Nanobody variants against PatD

The target is the heterocyst frequency control protein PatD, from Oscillatoriales.

Target sequence: MLTKEFHKAIAQFRQSLEKLQKTMVSDQSDVNQMTEAFGEVQTVFESRIMQLCDSDSQLQLQSYITETHKQMRLLGLDLRFLKASRHSATTRERLASMRDRISILIGYSTVVLDKTID

Starting nanobody, numbered sequentially rather than by an antibody scheme: EVQLVESGGGLVQPGGSLRLSCAASGRISSFDFMAWYRQAPGKGRELVAGILGKSYIVYADSVKGRFTISRDNAKNTLYLQMNSLRPEDTAVYYCAALKNVFGYSLKERPDAIDYWGQGTLVTVSS

The predicted pose of the binder on its target:
Amino acid sequence: MLTKEFHKAIAQFRQSLEKLQKTMVSDQSDVNQMTEAFGEVQTVFESRIMQLCDSDSQLQLQSYITETHKQMRLLGLDLRFLKASRHSATTRERLASMRDRISILIGYSTVVLDKTID
Amino acid sequence: EVQLVESGGGLVQPGGSLRLSCAASGRISSFDFMAWYRQAPGKGRELVAGILGKSYIVYADSVKGRFTISRDNAKNTLYLQMNSLRPEDTAVYYCAALKNVFGYSLKERPDAIDYWGQGTLVTVSS
């Protein structure tokens, strides 16, 4: 199912998502740290995942790539709204939404990694 | 065709516990996503807990630390252990299964689920 190259790229992407997730563990989330970690996630997605999307043999991976691209865009919007937030209740709600979205992204990557080649 | 049948609902006092079971008629290991959703009166269905792939577990923030999802692939059964129950947990709980999780927002659009159980009512009365 997966080539070695795809598996490595997806594992690296999941690792970058886990690093982002760690910046959001507590109520004292640092927006600058989140922004830096998101930038790394975005770089890995663009440089590793998107570079591998042209193979016809990877049709079941096309839905993963398409949905992950959509979720990356939505997560970027979440971060933008968080930066603009002025109220603690709104900030807490946006952080919860971002945590849920990051968990789903990690889950998407995990599903693909669980589908072994052998 | 997969059929999902929930059991274990009932009436419980605040602070109590219940264990929900969902028996499946087919192999649950073939699904990308198995989950519990709940629906309170007048509200939409919301994700409570789910298993993505083999072992990645997600929980709604409102139930973290109180609920535990698990499954037994040999018995084709999904479980939800619910502890420290509160009146706001009162809802009909649904077992859900989805073959391909990609292309769907599991939080915002539960109507993309392939298979639903008929639901089991949980009432937490004060």
């Amino acid at each position: 199912m997966l080539t070695k190259e795809f598996h490595k790229a997806i594992a690296q992407f999941r690792q970058s998502l886990e690093k982002l997730q760690k910046t959001m563990v507590s109520d004292q989330s640092d927006v600058n740290q989140m922004t830096e970690a998101f930038g790394e996630v975005q770089t890995v997605f663009e440089s590793r995942i998107m570079q591998l999307c042209d193979s016809d043999s990877q049709l079941q991976l096309q839905s993963y790539i398409t949905e992950t691209h959509k979720q990356m865009r939505l997560l970027g919007l979440d971060l933008r709204f968080l930066k603009a937030s002025r109220h603690s209740a709104t900030t807490r709600e946006r952080l919860a939404s971002m945590r849920d979205r990051i968990s789903i992204l990690i889950g998407y990557s995990t599903v693909v990694l669980d589908k072994t080649i052998d | 065709e997969v059929q999902l049948v929930e059991s274990g609902g009932g009436l419980v006092q605040p602070g109590g516990s219940l264990r929900l079971s969902c028996a499946a008629s087919g192999r649950i290991s073939s699904f990308d996503f198995m989950a519990w959703y709940r629906q309170a009166p007048g509200k939409g269905r919301e994700l409570v807990a789910g298993i993505l792939g083999k072992s990645y577990i997600v929980y709604a923030d409102s139930v973290k630390g109180r609920f535990t999802i698990s499954r037994d692939n040999a018995k084709n059964t999904l479980y939800l252990q619910m502890n420290s129950l509160r009146p706001e947990d009162t809802a009909v709980y649904y077992c859900a299964a989805l073959k391909n999780v990609f292309g769907y927002s599991l939080k915002e659009r539960p109507d993309a689920i392939d298979y639903w159980g008929q639901g089991t009512l949980v009432t937490v009365s004060s």

All structures and outcomes here are computed predictions, not measurements, and real binding may differ.

Binder Asp32, in CDR1, rests on target Val111 and forms a salt bridge with target Lys115. Would the p.Asp32Leu variant be expected to bind less well than the starting design?

Prediction: Yes, less well, so the start remains the incumbent, the best design so far. The variant cannot be placed reliably on the target. Leucine cannot pair with a positive charge, so losing the salt bridge is a likely cause.

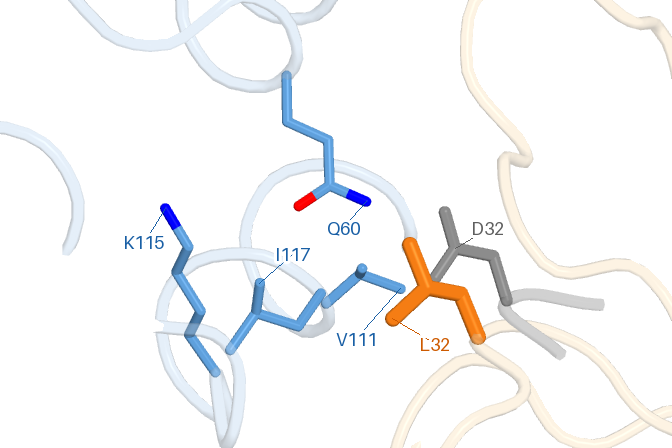
The p.Asp32Leu swap near target Val111 and Lys115, with the old side chain gray, the new one orange and target residues blue. Here and below, any dashes link polar atoms that lie close in one sampled model; the discussion ignores those that don't recur across predictions.

Binder Tyr56, in CDR2, lies against target Ile106, Gly107 and Thr110. Is modelled binding tighter or looser after p.Tyr56Ile?

Prediction: Looser. No dependable binding arrangement emerges. A flat ring may cover this stretch of helix better than branched isoleucine can.

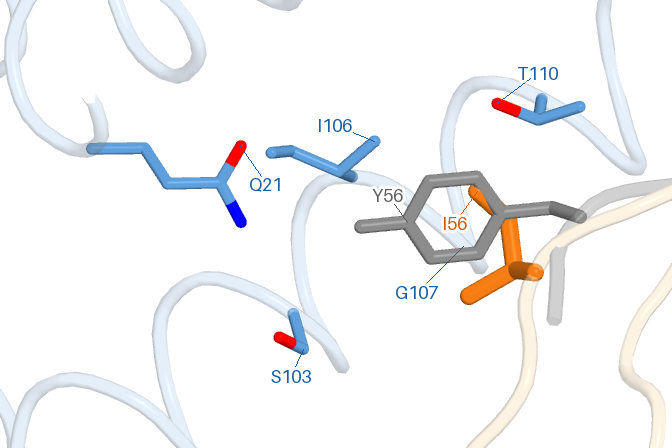
The p.Tyr56Ile swap beside target Ile106, Gly107 and Thr110.

Binder Ser55, in CDR2, has no consistent contact with PatD. True or false: with p.Ser55Ala, predicted binding falls below the incumbent's?

Prediction: False; it binds about as well, and the incumbent stays. Alanine makes no lasting contact either, which probably explains the tolerance. Elsewhere, binder Lys107 loses its packing and salt bridge with target Asp100, at no evident cost.

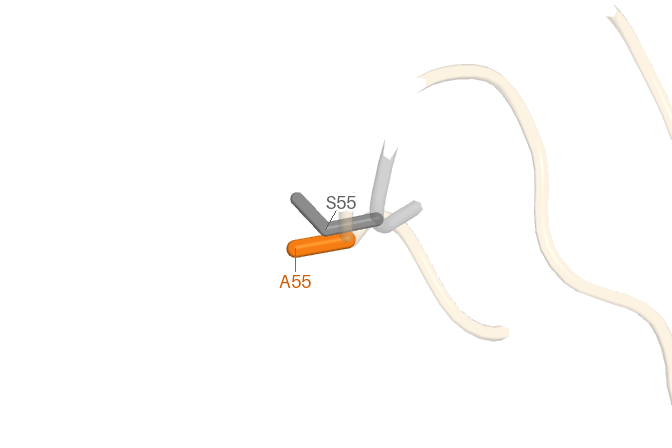
The p.Ser55Ala swap, with no target residue near enough to draw.

In CDR2, binder Leu52 touches target Gly107 and Val111, while binder Tyr56 covers target Ile106, Gly107 and Thr110. What is the call on p.Leu52Ser/p.Tyr56Gln: keep, cut or indifferent?

Prediction: Cut; computed binding worsens. The binder's position becomes uncertain. Two smaller, polar side chains plausibly cover this largely nonpolar patch poorly, though their effects cannot be separated.

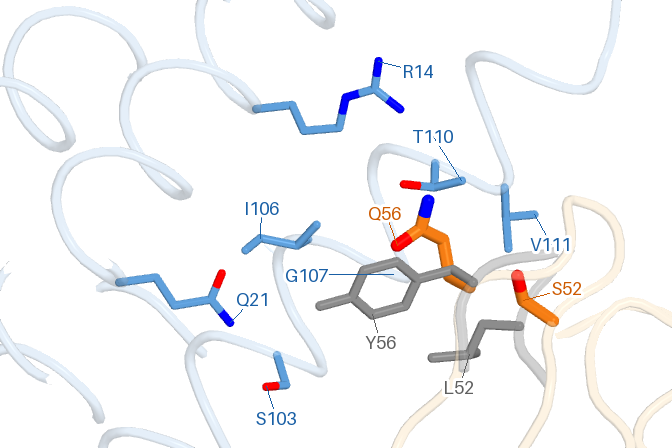
The p.Leu52Ser/p.Tyr56Gln variant laid onto the earlier pose, near target Ile106, Gly107, Thr110 and Val111.

In CDR3, binder Phe102 contacts target Ser63, Tyr64, Tyr108, Val111 and Val112, whereas binder Leu106 has no regular partner. For predicted binding, is p.Phe102Leu/p.Leu106Trp an upgrade or a downgrade?

Prediction: A large upgrade, and both swaps enter the incumbent. Binder Leu102 retains target Ser63, Tyr64 and Tyr108, and binder Trp106 reaches target Asp100 and Ile104. Hydrogen bonds appear from binder Tyr56 to target Gln21 and from the binder's Gly103 backbone to target Tyr108, while binder Lys107 stops packing against target Asp100. Tryptophan's broad ring may cover surface that leucine missed, but neither swap is tested alone.

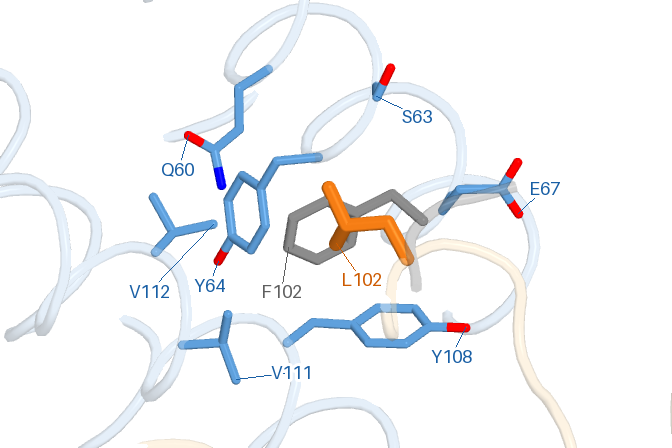
The p.Phe102Leu swap among target Ser63, Tyr64, Tyr108, Val111 and Val112.

Binder Tyr104, in CDR3, makes a backbone hydrogen bond to target Tyr108, and binder Trp106 leans on target Asp100 and Ile104. True or false: p.Tyr104Gln/p.Trp106Asn is expected to bind less tightly than the incumbent?

Prediction: True, much less tightly. Binder Gln104 only grazes target Ile104 and Tyr108, while binder Asn106 hydrogen-bonds to target Asp100 and still meets target Ile104. Binder Tyr56 loses its bond to target Gln21. The new polar contact apparently cannot make up for two lost aromatic side chains.

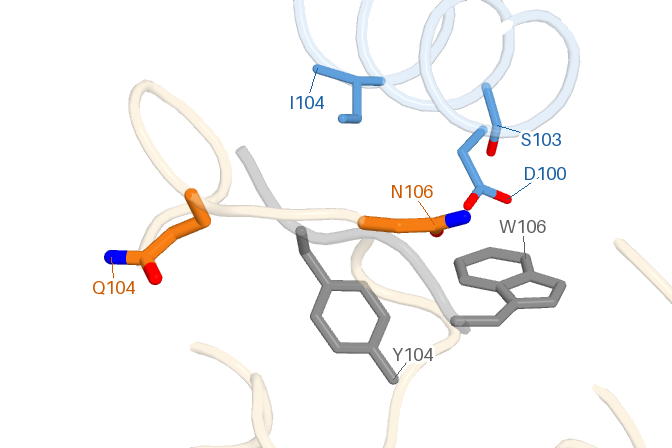
The p.Tyr104Gln/p.Trp106Asn swaps near target Asp100, Ser103 and Ile104, with the old binder laid onto the new pose.

Binder Tyr56 hydrogen-bonds to target Gln21 and sits against target Ser103, Ile106, Gly107 and Thr110; the binder's Tyr104 backbone bonds to target Tyr108. Would p.Tyr56Phe/p.Tyr104Ala be predicted to bind less well than the incumbent?

Prediction: Yes, far less well. Lacking the hydroxyl, binder Phe56 loses target Gln21 and Thr110. Binder Ala104 hardly reaches target Tyr108, and the backbone bonds from binder positions 103 and 104 both disappear. The ring at 104 may help shape the loop, although either swap could contribute.

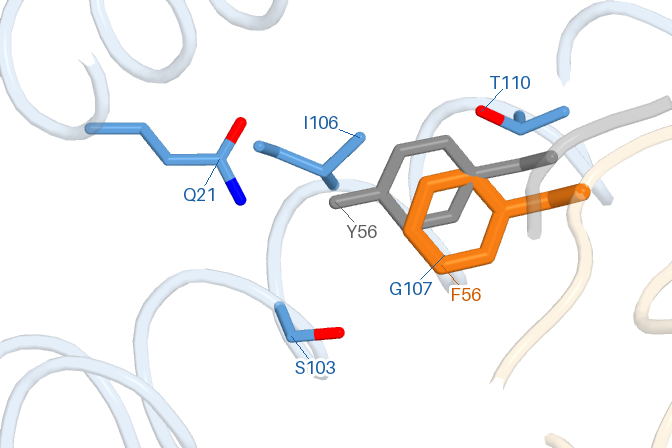
The p.Tyr56Phe swap with target Gln21, Ser103, Ile106, Gly107 and Thr110.

Binder Gly103, in CDR3, hydrogen-bonds through its backbone to target Tyr108. Tighter or looser computed binding after p.Gly103Asn?

Prediction: Much looser. Binder Asn103 finds no stable contact, and the nanobody shifts. Binder Leu102 trades packing for a backbone bond with target Ser63, binder Trp106 reaches target Tyr108, and binder Tyr56 loses target Gln21 and Ser103. Glycine probably allows a turn or close approach that a side chain hinders.

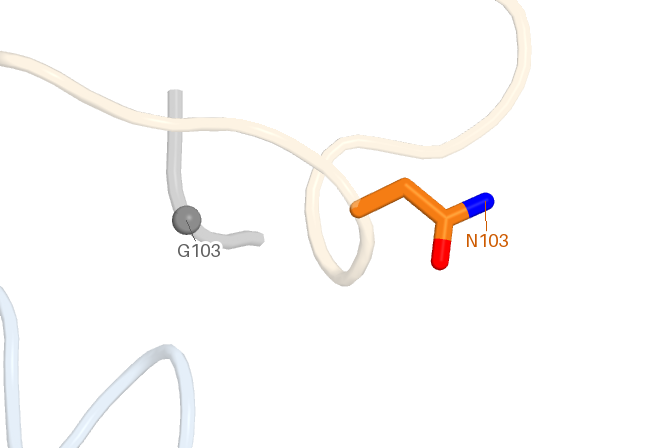
The p.Gly103Asn swap, with the old binder laid onto the new pose and no target residue near enough to draw.

Binder Asp32 meets target Val111 and pairs with target Lys115, while binder Gly103 bonds to target Tyr108. True or false: with p.Asp32Asn/p.Gly103Leu, modelled binding falls short of the incumbent's?

Prediction: True, by a wide margin. Neutral binder Asn32 keeps target Val111 but loses the salt bridge, and binder Leu103 merely brushes target Leu59 and Ser63. Binder Tyr56 switches its hydrogen bond from target Gln21 to the target's Ser103 backbone. The earlier single swaps suggest that both the charge and the glycine matter.

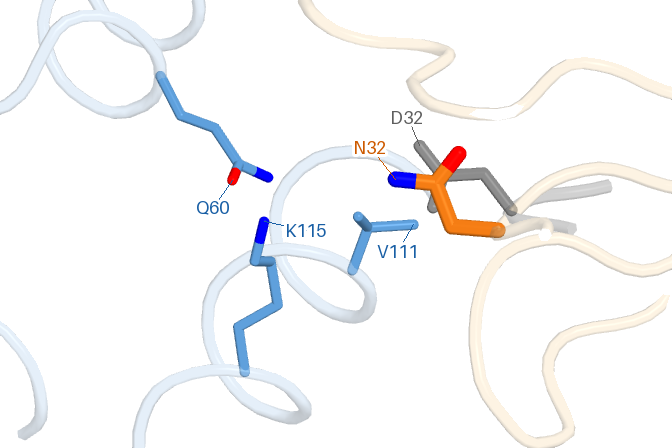
The p.Asp32Asn swap beside target Gln60, Val111 and Lys115.

Binder Leu52 rests on target Gly107, and binder Tyr56 spans target Gln21, Ser103, Ile106, Gly107 and Thr110. Keep, cut or indifferent for p.Leu52Arg/p.Tyr56Ala?

Prediction: Cut; expected binding worsens sharply. The complex is too uncertain for contacts to be read. Long, charged arginine may fit badly against the helix, while alanine removes the ring that covered it.

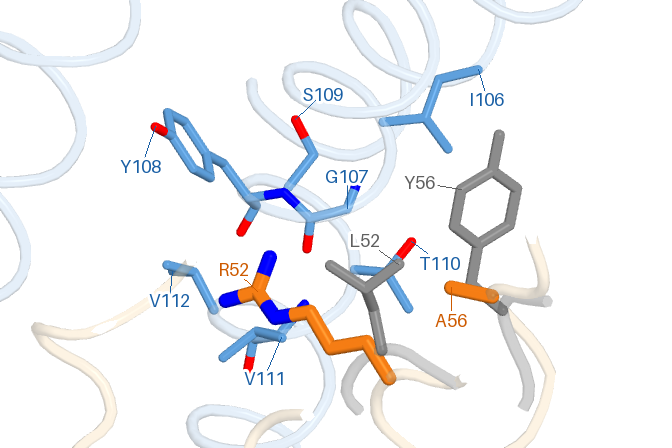
The p.Leu52Arg/p.Tyr56Ala variant laid onto the earlier pose, along target Ile106 through Val112.

Binder Tyr104 engages target Tyr108 through a backbone hydrogen bond. Is p.Tyr104His an upgrade or a downgrade for predicted binding?

Prediction: A downgrade. Histidine preserves that bond, but binder Tyr56 slips off target Ser103 and Gly107, and binder Glu108 comes near the similarly charged target Asp100. The bond itself does not explain the result; the side chain may act indirectly by positioning the loop.

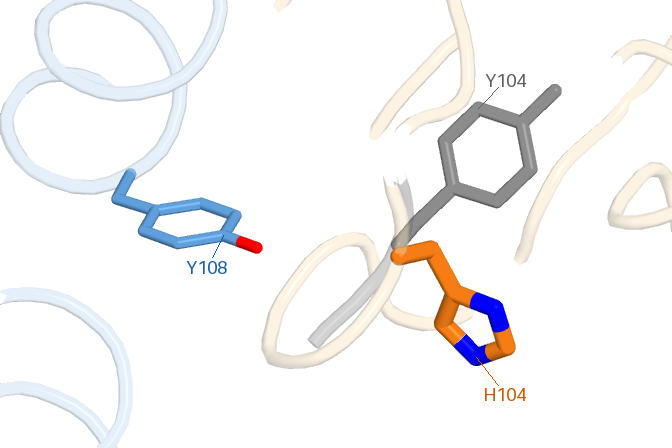
The p.Tyr104His swap next to target Tyr108.

Binder Gly53, in CDR2, only skims target Val111 and Asp114. True or false: p.Gly53Asn is computed to bind less tightly than the incumbent?

Prediction: True, far less tightly. No trustworthy placement is found. Despite its sparse contacts, this position may lack room for a side chain or need glycine's backbone flexibility.

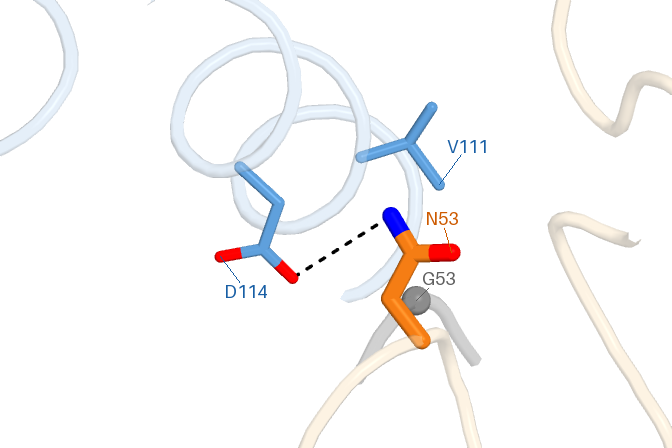
The p.Gly53Asn swap near target Val111 and Asp114.

In CDR3, binder Leu102 nestles against target Ser63, Tyr64 and Tyr108, and binder Ser105 lightly touches target Gln71 and Ile104. Would p.Leu102Thr/p.Ser105Gly be expected to bind less well than the incumbent?

Prediction: Yes, much less well. Binder Thr102 scarcely meets target Tyr108, binder Gly105 has no persistent contact, and binder Tyr104 loses its backbone bond. Threonine may be too short and polar for the site, and an extra glycine could slacken the loop.

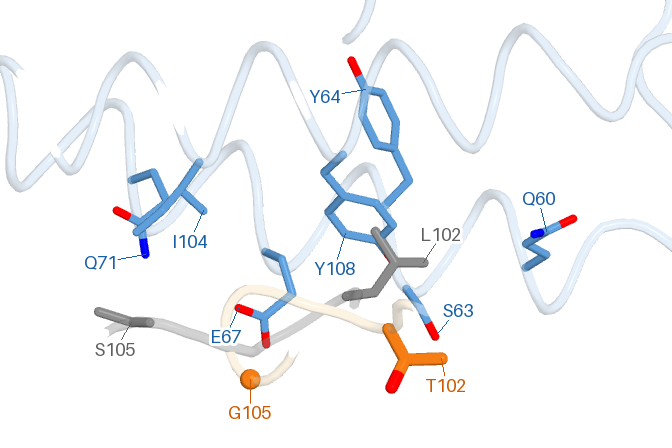
The p.Leu102Thr/p.Ser105Gly swaps with target Ser63, Tyr64, Gln71, Ile104 and Tyr108.

Binder Val101, in CDR3, contacts target Tyr108 and Val111, while binder Trp106 covers target Asp100 and Ile104. Tighter or looser modelled binding after p.Val101Tyr/p.Trp106Phe?

Prediction: Far looser. Binder Tyr101 adds target Gly107 to its contacts, but binder Phe106 holds nothing steadily, and binder Tyr56 loses target Gln21, Ser103 and Gly107. Losing tryptophan is a plausible cause, though the new tyrosine might also disturb CDR2.

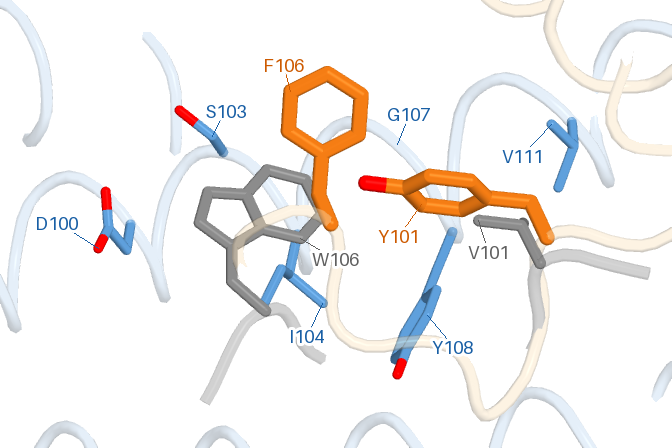
The p.Val101Tyr/p.Trp106Phe swaps along target Asp100, Ile104, Gly107, Tyr108 and Val111.

Binder Leu52 sits over target Gly107. True or false: with p.Leu52Val, the nanobody is no longer predicted to bind as well as the incumbent?

Prediction: False; it binds better and becomes the incumbent. Binder Val52 touches the same target glycine, so the contacts do not explain the gain. A shorter nonpolar side chain may simply sit more comfortably there.

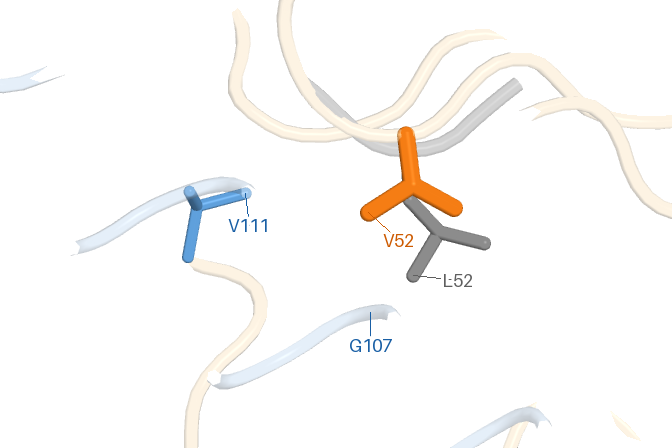
The p.Leu52Val swap beside target Gly107 and Val111.

In this incumbent, binder Tyr56 lies on target Ser103, Ile106, Gly107 and Thr110, and binder Val101 touches target Val111. What is the call on p.Tyr56His/p.Val101Phe: keep, cut or indifferent?

Prediction: Keep; computed binding improves, and both swaps carry forward. Binder His56 hydrogen-bonds to the target's Ser103 backbone and retains target Ile106 and Thr110. Binder Phe101 spreads across target Ile104, Gly107, Tyr108 and Val111. Binder Leu102 gains target Val111 and Val112, and the binder's framework Asp61 forms a salt bridge with target Arg99. Wider nonpolar coverage and the new polar links may both help, but neither swap can be credited alone.

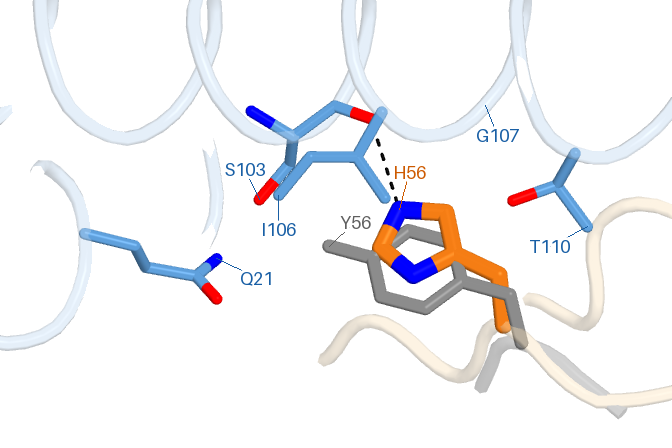
The p.Tyr56His swap near target Ser103, Ile106, Gly107 and Thr110.

Binder Phe101 covers target Ile104, Gly107, Tyr108 and Val111, and binder Leu102 meets target Tyr64, Tyr108, Val111 and Val112. For expected binding, is p.Phe101Gly/p.Leu102Lys an upgrade or a downgrade?

Prediction: A steep downgrade. The nanobody moves, leaving binder Gly101 faintly touching target Gln60 and Ser63, and binder Lys102 with a backbone bond to target Tyr64. Binder Asp32 and Gly103 gain hydrogen bonds, but the salt bridges to target Arg99 and Arg101 break. The new bonds probably cannot replace the lost hydrophobic packing.

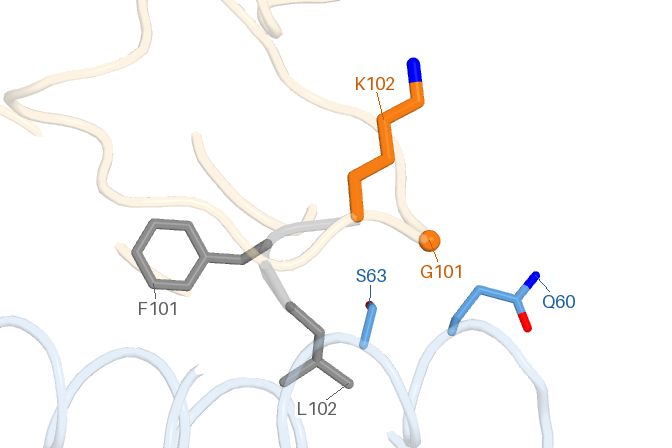
The p.Phe101Gly/p.Leu102Lys swaps near target Gln60 and Ser63, with the old binder laid onto the new pose.

The best design overall is p.Leu52Val/p.Tyr56His/p.Val101Phe/p.Phe102Leu/p.Leu106Trp. It is predicted to bind far better than the start, with a confidently modelled interface.

Final sequence: EVQLVESGGGLVQPGGSLRLSCAASGRISSFDFMAWYRQAPGKGRELVAGIVGKSHIVYADSVKGRFTISRDNAKNTLYLQMNSLRPEDTAVYYCAALKNFLGYSWKERPDAIDYWGQGTLVTVSS

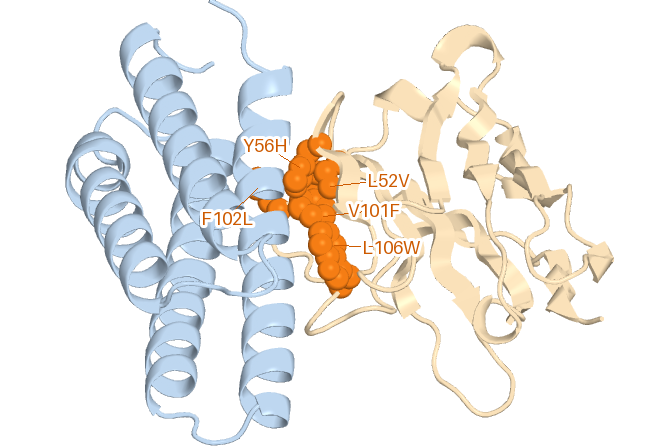
The whole final complex, with the target pale blue, the binder pale orange and side chains that differ from the start as orange spheres.

What does PatD want from a binder? The predictions favor nonpolar coverage of the helical face bearing target Ile104, Gly107, Tyr108 and Val111. The binder's CDR3 supplies it with phenylalanine at 101, leucine at 102 and tryptophan at 106, each introduced as part of a pair, while binder Gly103 and Tyr104 hold target Tyr108 through their backbones. In CDR2, the favored choices are compact valine at 52 and a ring capable of hydrogen bonding at 56.

Around that core, the modelled interface pairs binder Asp32, Asp61 and Glu108 with target Lys115, Arg99 and Arg101, respectively, though only the first pairing is probed directly. The binder's Lys54 backbone also bonds to target Asp114.

The predictions argue against removing the binder's negative charge at 32, adding side chains at its glycines 53 and 103, replacing its Tyr104 or Trp106, giving up its ring at 56, or using combinations that put tiny, polar or charged residues at 52, 101 and 102.